Scientist: The target is a PIN domain-containing protein from Bacteroidota: MDRIFVDTDVIIDLLIDRKPFSDQAAIILSLSEYGNFKVYVSALTFANCYYILRKFSSHQKVISKLVQLSQIVEIMNVTKESILYSLHSSFKDFEDSIQHETAKSDTQIKLLITRNIKDYRKSNLSILSPEDYLKSL

The starting minibinder is: MEAEKVAQYKKRAERLARQYENGEISIKEAVEGVLEVIREMKRDGIPTDDILEILQVLHAMLKESRVASLALNSDDQ

Computed backbone of the complex, before any changes:
Amino acid sequence: MDRIFVDTDVIIDLLIDRKPFSDQAAIILSLSEYGNFKVYVSALTFANCYYILRKFSSHQKVISKLVQLSQIVEIMNVTKESILYSLHSSFKDFEDSIQHETAKSDTQIKLLITRNIKDYRKSNLSILSPEDYLKSL
Amino acid sequence: MEAEKVAQYKKRAERLARQYENGEISIKEAVEGVLEVIREMKRDGIPTDDILEILQVLHAMLKESRVASLALNSDDQ
Repeated sequence: MDRIFVDTDVIIDLLIDRKPFSDQAAIILSLSEYGNFKVYVSALTFANCYYILRKFSSHQKVISKLVQLSQIVEIMNVTKESILYSLHSSFKDFEDSIQHETAKSDTQIKLLITRNIKDYRKSNLSILSPEDYLKSL
Repeated sequence: MEAEKVAQYKKRAERLARQYENGEISIKEAVEGVLEVIREMKRDGIPTDDILEILQVLHAMLKESRVASLALNSDDQ
């Protein structure tokens, strides 16, 4: 079973129903539920999703959606090592470095899905947009 | 001729969706069947953009999944 890391922006697109990207994200997560592959997200993704979604809804509703998400995806730890490495990395965006280091911490993860491909251009991982991933099936 | 092939592939995917809706096969069986249609389309050299039509069938089948309820603006049913 393939392990695929999904970046925060893709998860946000799904949670706020941002068309057409929410449909693409929904297909990817739904496919993971049937055993084709497994979606991994960082613990940082959950914190960022809560922060963003609280701009649109109550604490209770946001937590309810995050509970549902936690039943579908695998959540990866963000380690001290990932933070310390990211503080000295050449990534322009500190958070993207943390996401990248988190995905790399599992050697079975070969693919990172994000709409912001440029942010990861230095990566050894395969970097695909949700649309390009779906076209590759 | 490629338009006819795409239409035939789409009909196969739609039959799988109906079999799932009628309770004749599981959602897992239907999804695997639609993915096989996509693999056949690729072997036939069907352009990737035409394969997107099959993804629409897959998306419609998955509207009943718990993923569909994740959107903040959705009802929790």

Every structure and outcome here is a computed prediction, not a laboratory measurement.

I only have budget for improvements. Does L35N with V67L and S74W qualify?

Colleague: It doesn't; predicted binding falls sharply, so the start remains our reference. There, binder L35 touches target L31, V67 nestles among target L14, A26, L29, S30 and I72, and S74 hydrogen-bonds to target K65. The variant cannot be placed reliably, which leaves the cause unclear.

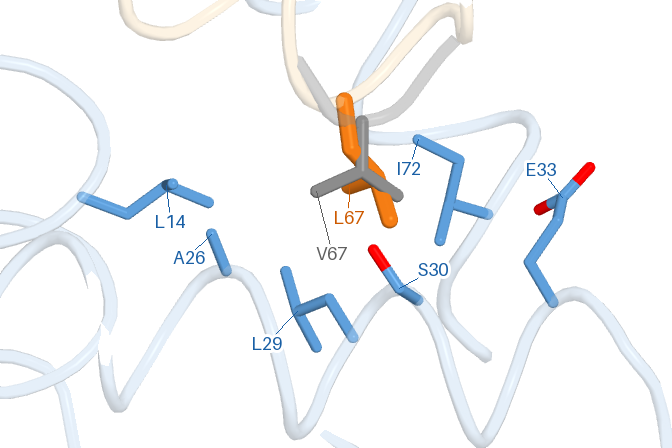
V67L, with the old side chain gray, the new one orange, and target residues including A26, L29 and I72 blue. Here and below, any dashes link polar atoms that lie close in one sampled model; some don't hold up in repeat predictions, and the text doesn't count them.

Scientist: Does L52D with A71S gain or lose affinity?

Colleague: It gains predicted affinity and becomes the reference. Binder L52 rested against target K135; aspartate forms a salt bridge there, plausibly outweighing repulsion from target E131. Binder S71 keeps alanine's backbone hydrogen bond to target K65, and binder L58 gains contact with target I27. Either substitution could contribute.

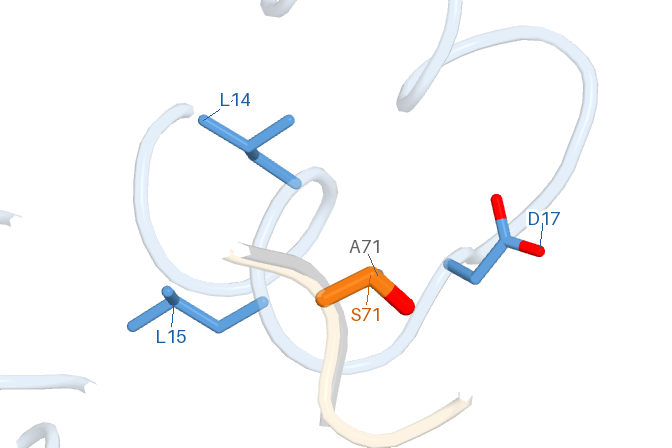
A71S beside target L14, L15 and D17.

Scientist: Will V67P with N73L bind worse?

Colleague: Yes, it is predicted to. Proline, which often disturbs helices, trades valine's largely nonpolar pocket for target E33, while binder L73 reaches target L15. The binder shifts, and its D49 and D52 lose their salt bridges to target K135.

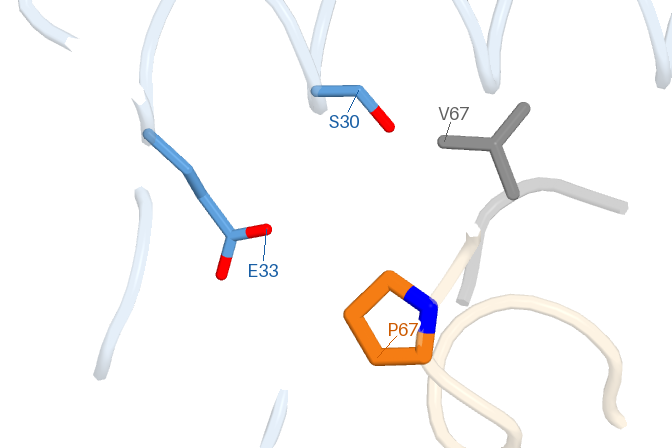
V67P near target S30 and E33, with the old binder overlaid on the new pose.

Scientist: Is it true that R66H, L70V and S74D together bind more poorly than the reference?

Colleague: Yes, modelled binding is weaker. Binder H66 still touches target I72 but lacks arginine's salt bridge to E33 and hydrogen bond to Q71. Binder V70 exchanges target L69 and I72 for L14 and L15, and the new aspartate lacks serine's hydrogen bond to target K65. Any of these might matter.

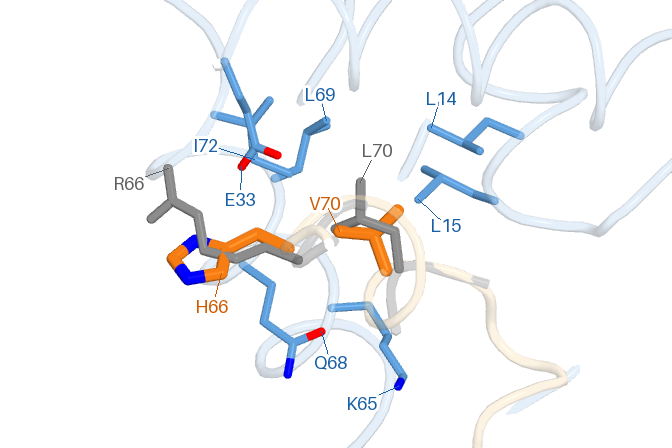
L70V and R66H among target residues including E33, Q68, L69 and I72.

Scientist: Good or bad for binding: I27T with R39K?

Colleague: Bad, by prediction. Binder position 27 still meets target Y34, though threonine offers the ring less nonpolar surface. Binder R39 only grazed target L137, and lysine finds no lasting partner. Binder D49's salt bridge and L58's packing also disappear, so the effect may be indirect.

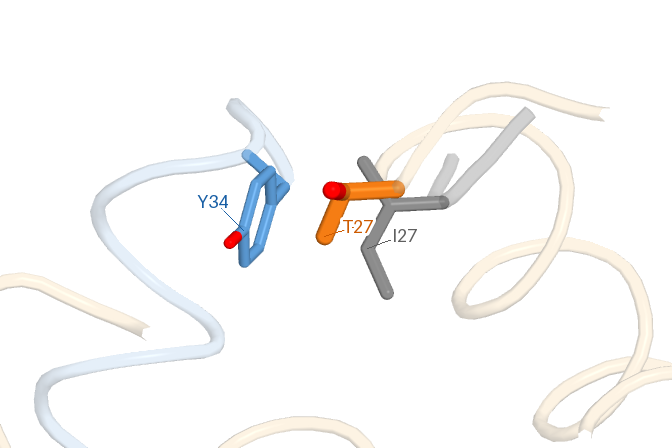
I27T against target Y34.

Scientist: Does the step with D49L, L55V and L72I earn a place in my budget?

Colleague: It doesn't; expected binding goes down. Binder positions 49 and 52 both lose their salt bridges to target K135, and the shorter V55 no longer reaches target L134. Binder I72 keeps leucine's contacts and adds target V62, so the helix 3 substitutions look the likelier cause.

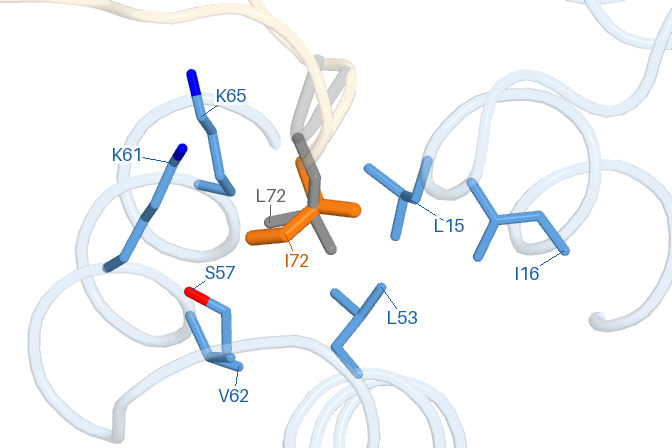
L72I among target residues including L15, L53, K61 and V62.

Scientist: Is affinity gained or lost with R39T, D52E and S71W?

Colleague: Much is lost in the prediction. In the reference, binder R39 brushes target L137, D52 pairs with target K135, and S71's backbone bonds to target K65. Tryptophan might crowd the loop, but without a dependable structure for the variant that is a guess.

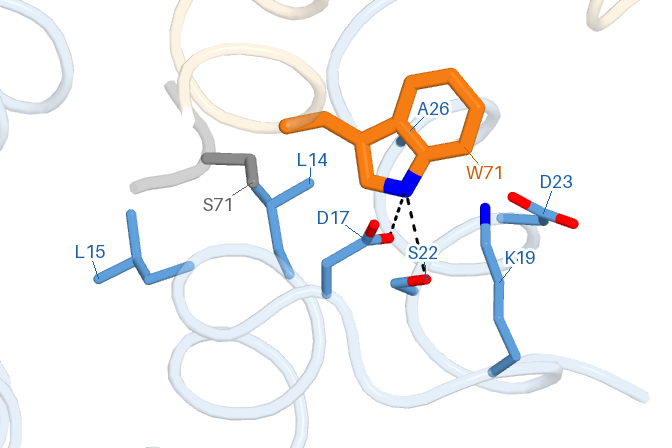
S71W near target residues including L14, D17 and S22.

Scientist: Are K42N, T48S and L62Q going to weaken binding?

Colleague: No, predicted binding improves, and all three carry forward. Binder N42 hydrogen-bonds to the backbone of target K135 instead of S136, and binder S48 adds a backbone hydrogen bond to that lysine. Binder L55 now touches it too, although D49's salt bridge goes. This gathering around the lysine may offset binder Q62 losing contact with target I27.

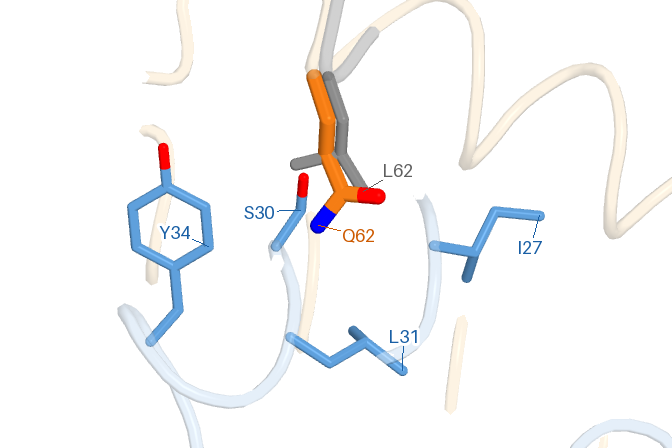
L62Q beside target I27, S30, L31 and Y34.

Scientist: Would R39V with R66Y bind more poorly than this reference?

Colleague: Yes, far more poorly, as modelled. Binder R39 hydrogen-bonded to the backbone of target L137, while R66 engaged target E33, Q71 and I72. No trustworthy arrangement emerges for the variant, so I can't tell which replacement hurts.

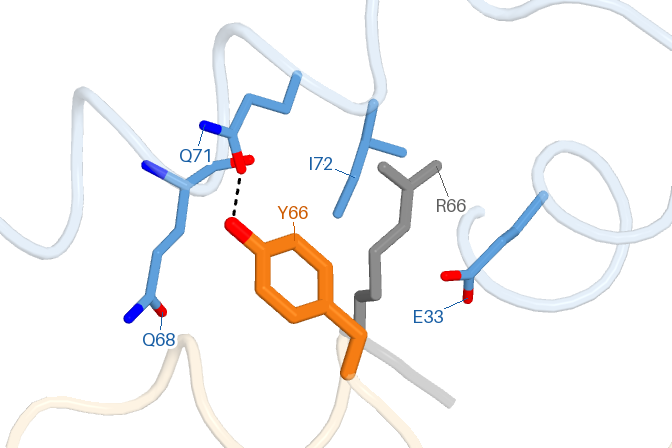
R66Y near target E33, Q68, Q71 and I72.

Scientist: Good or bad: Q62L with V67A?

Colleague: Good, by prediction, making this the reference. The restored leucine regains target I27. Alanine gives up target L14, A26 and I72 but keeps L29 and S30, and its backbone bonds to E33. Binder S65 now rests against target S30 and Y34. A smaller residue may let this stretch settle closer, though the returning leucine could also explain the gain.

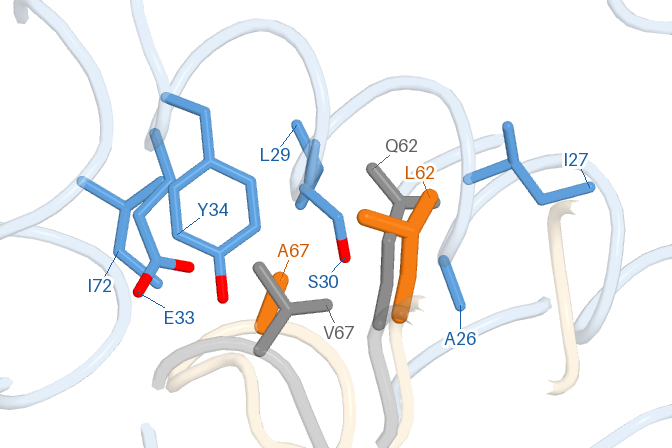
V67A and Q62L with target residues including I27, L29, S30, E33 and Y34.

Scientist: Does I51M with L70K qualify as an improvement?

Colleague: It doesn't; computed binding drops steeply. Methionine preserves the contact with target K135. Binder L70 sat among target L14, Q68, L69 and I72, whereas lysine holds on to nothing and the binder shifts. That mostly hydrophobic patch probably suits a charge poorly.

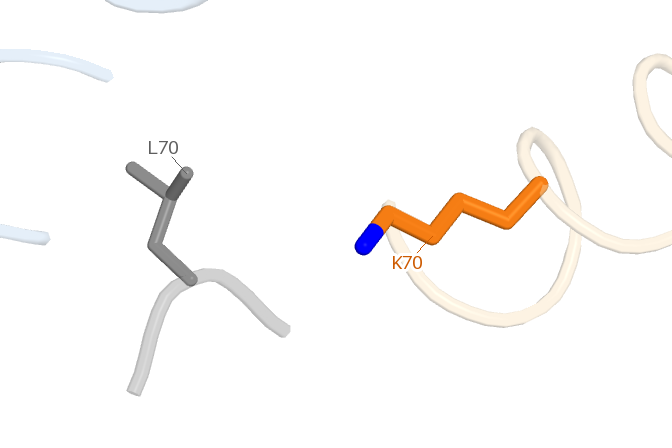
L70K, with the old binder overlaid on the new pose and no target residue close enough to draw.

Scientist: Do I51V and L70I gain or lose affinity?

Colleague: They lose predicted affinity. The shorter valine scarcely reaches target K135, and isoleucine swaps target I72 for L15. Binder S48 and S69 each lose a hydrogen bond as well. Both substitutions stay hydrophobic, which suggests that shape matters too.

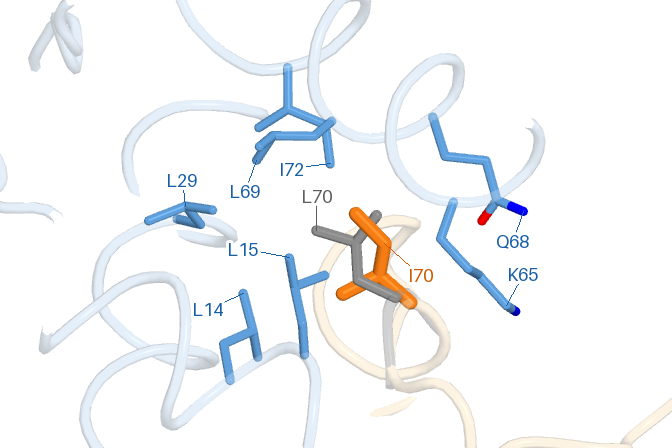
L70I among target residues including L14, L15, L69 and I72.

Scientist: Will the variant with I27L, L35N and S65D bind worse?

Colleague: Yes, much worse in the prediction. Binder L27 retains target Y34, but N35 only skims target L137, where leucine had packed. Binder D65 keeps serine's hydrogen bond to target S30 and adds one to Y34, yet brings a negative charge near E33. Repulsion and lost packing may outweigh the extra bond.

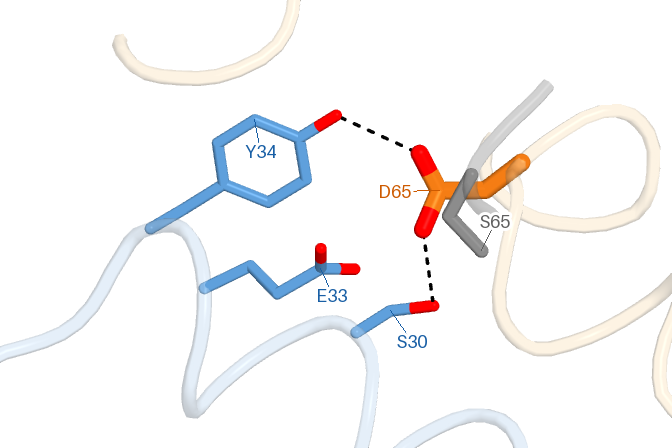
S65D beside target S30, E33 and Y34.

Scientist: Is it true that A67R, S71K and L72A fall short of the reference?

Colleague: Yes, expected binding is far weaker. None of the new residues keeps a stable contact. Binder L72 had lain against target L53, S57 and K61, with backbone hydrogen bonds to L15 and K61, and binder positions 67 and 71 lose their backbone bonds too. Arginine may be too bulky for its site, and alanine too small to anchor the loop.

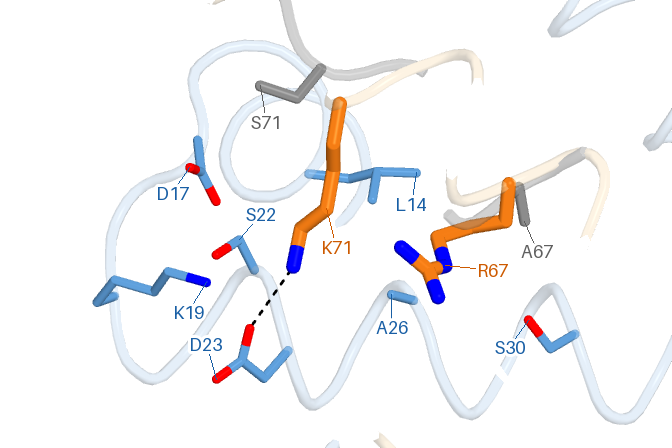
A67R and S71K near target residues including D17, D23, A26 and S30.

Scientist: Good or bad for binding: I38F with L70F?

Colleague: Very bad, as computed. Binder position 38 stays at the fringe of target L134, while F70 keeps leucine's partners and adds target L15 and L29. Elsewhere, binder S48 and A67 lose backbone hydrogen bonds and L55 leaves target K135. The rings may disturb the wider fit.

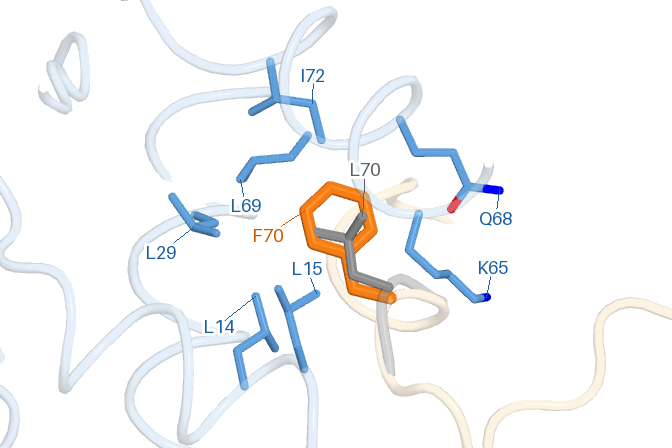
L70F among target residues including L14, L15, L29 and I72.

Scientist: Does the step with I51L, R66L and S69K qualify for my budget?

Colleague: It qualifies; predicted binding goes up, and it becomes the reference. Binder L51 still touches target K135, and K69 keeps the backbone bond to target K65. Binder L66 retains the backbone bond to target E33 and the packing against E33 and I72, so arginine's salt bridge seems dispensable. The contacts don't explain the gain itself.

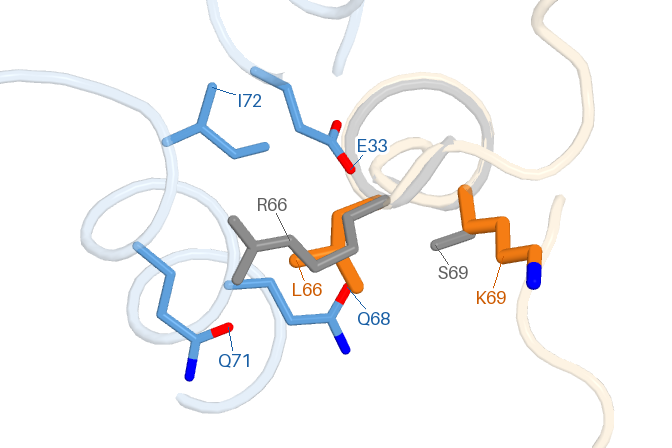
R66L and S69K near target E33, Q68, Q71 and I72.

Scientist: Does R39Y with L70F gain or lose affinity?

Colleague: It loses a great deal of predicted affinity. Tyrosine gives up arginine's hydrogen bond to the backbone of target L137 and hardly reaches that residue. Phenylalanine keeps leucine's partners, but nearby binder L66 and A67 lose packing against target E33 and S30. Both steps containing L70F fare badly, which casts suspicion on it without isolating it.

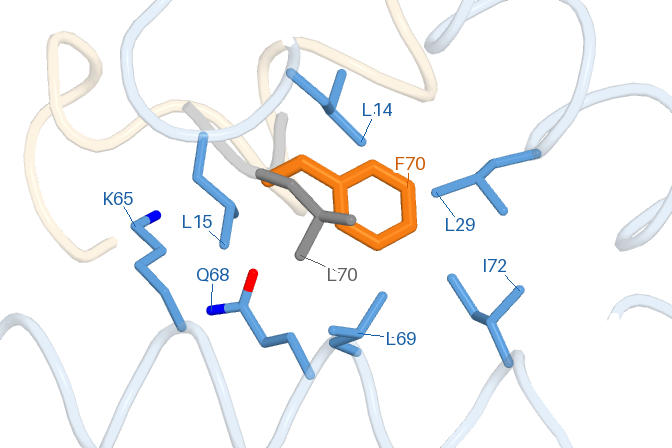
L70F beside target residues including L14, Q68, L69 and I72.

Scientist: Which design is best overall?

Colleague: The one carrying K42N, T48S, I51L, L52D, R66L, V67A, S69K and A71S. Its interface is confidently modelled, and it is predicted to bind far better than the start: MEAEKVAQYKKRAERLARQYENGEISIKEAVEGVLEVIREMNRDGIPSDDLDEILQVLHAMLKESLAAKLSLNSDDQ

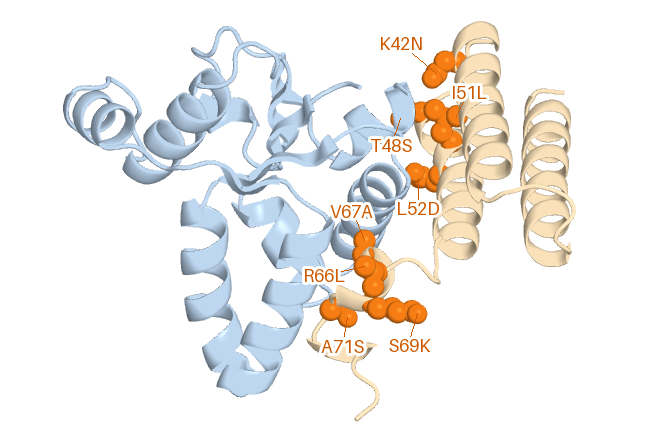
The final complex, with the target pale blue, the binder pale orange and side chains that differ from the start as orange spheres.

Scientist: What does this target want from a binder?

Colleague: The predictions favor surrounding target K135 with hydrogen bonds from binder N42 and S48, a salt bridge from D52, and packing from L51 and L55. Nearby, binder L35 and R39 hold target L137.

Along the target helix bearing D23, I27, S30 and Y34, they favor nonpolar residues at binder positions 27, 58 and 62, with H59 and S65 supplying hydrogen bonds. Further along the binder, they favor leucine at 66, a small residue at 67, and leucines at 70 and 72 for the target's hydrophobic patches, with the backbone at 69 and 71 bonding to target K65.

Because the substitutions come in groups, the warnings are inferences. The predictions disfavor proline or bulk at binder position 67, a negative charge at 65 beside target E33, shrinking binder L55 or L72, and replacing R39 or L70, even with another hydrophobic residue at 70.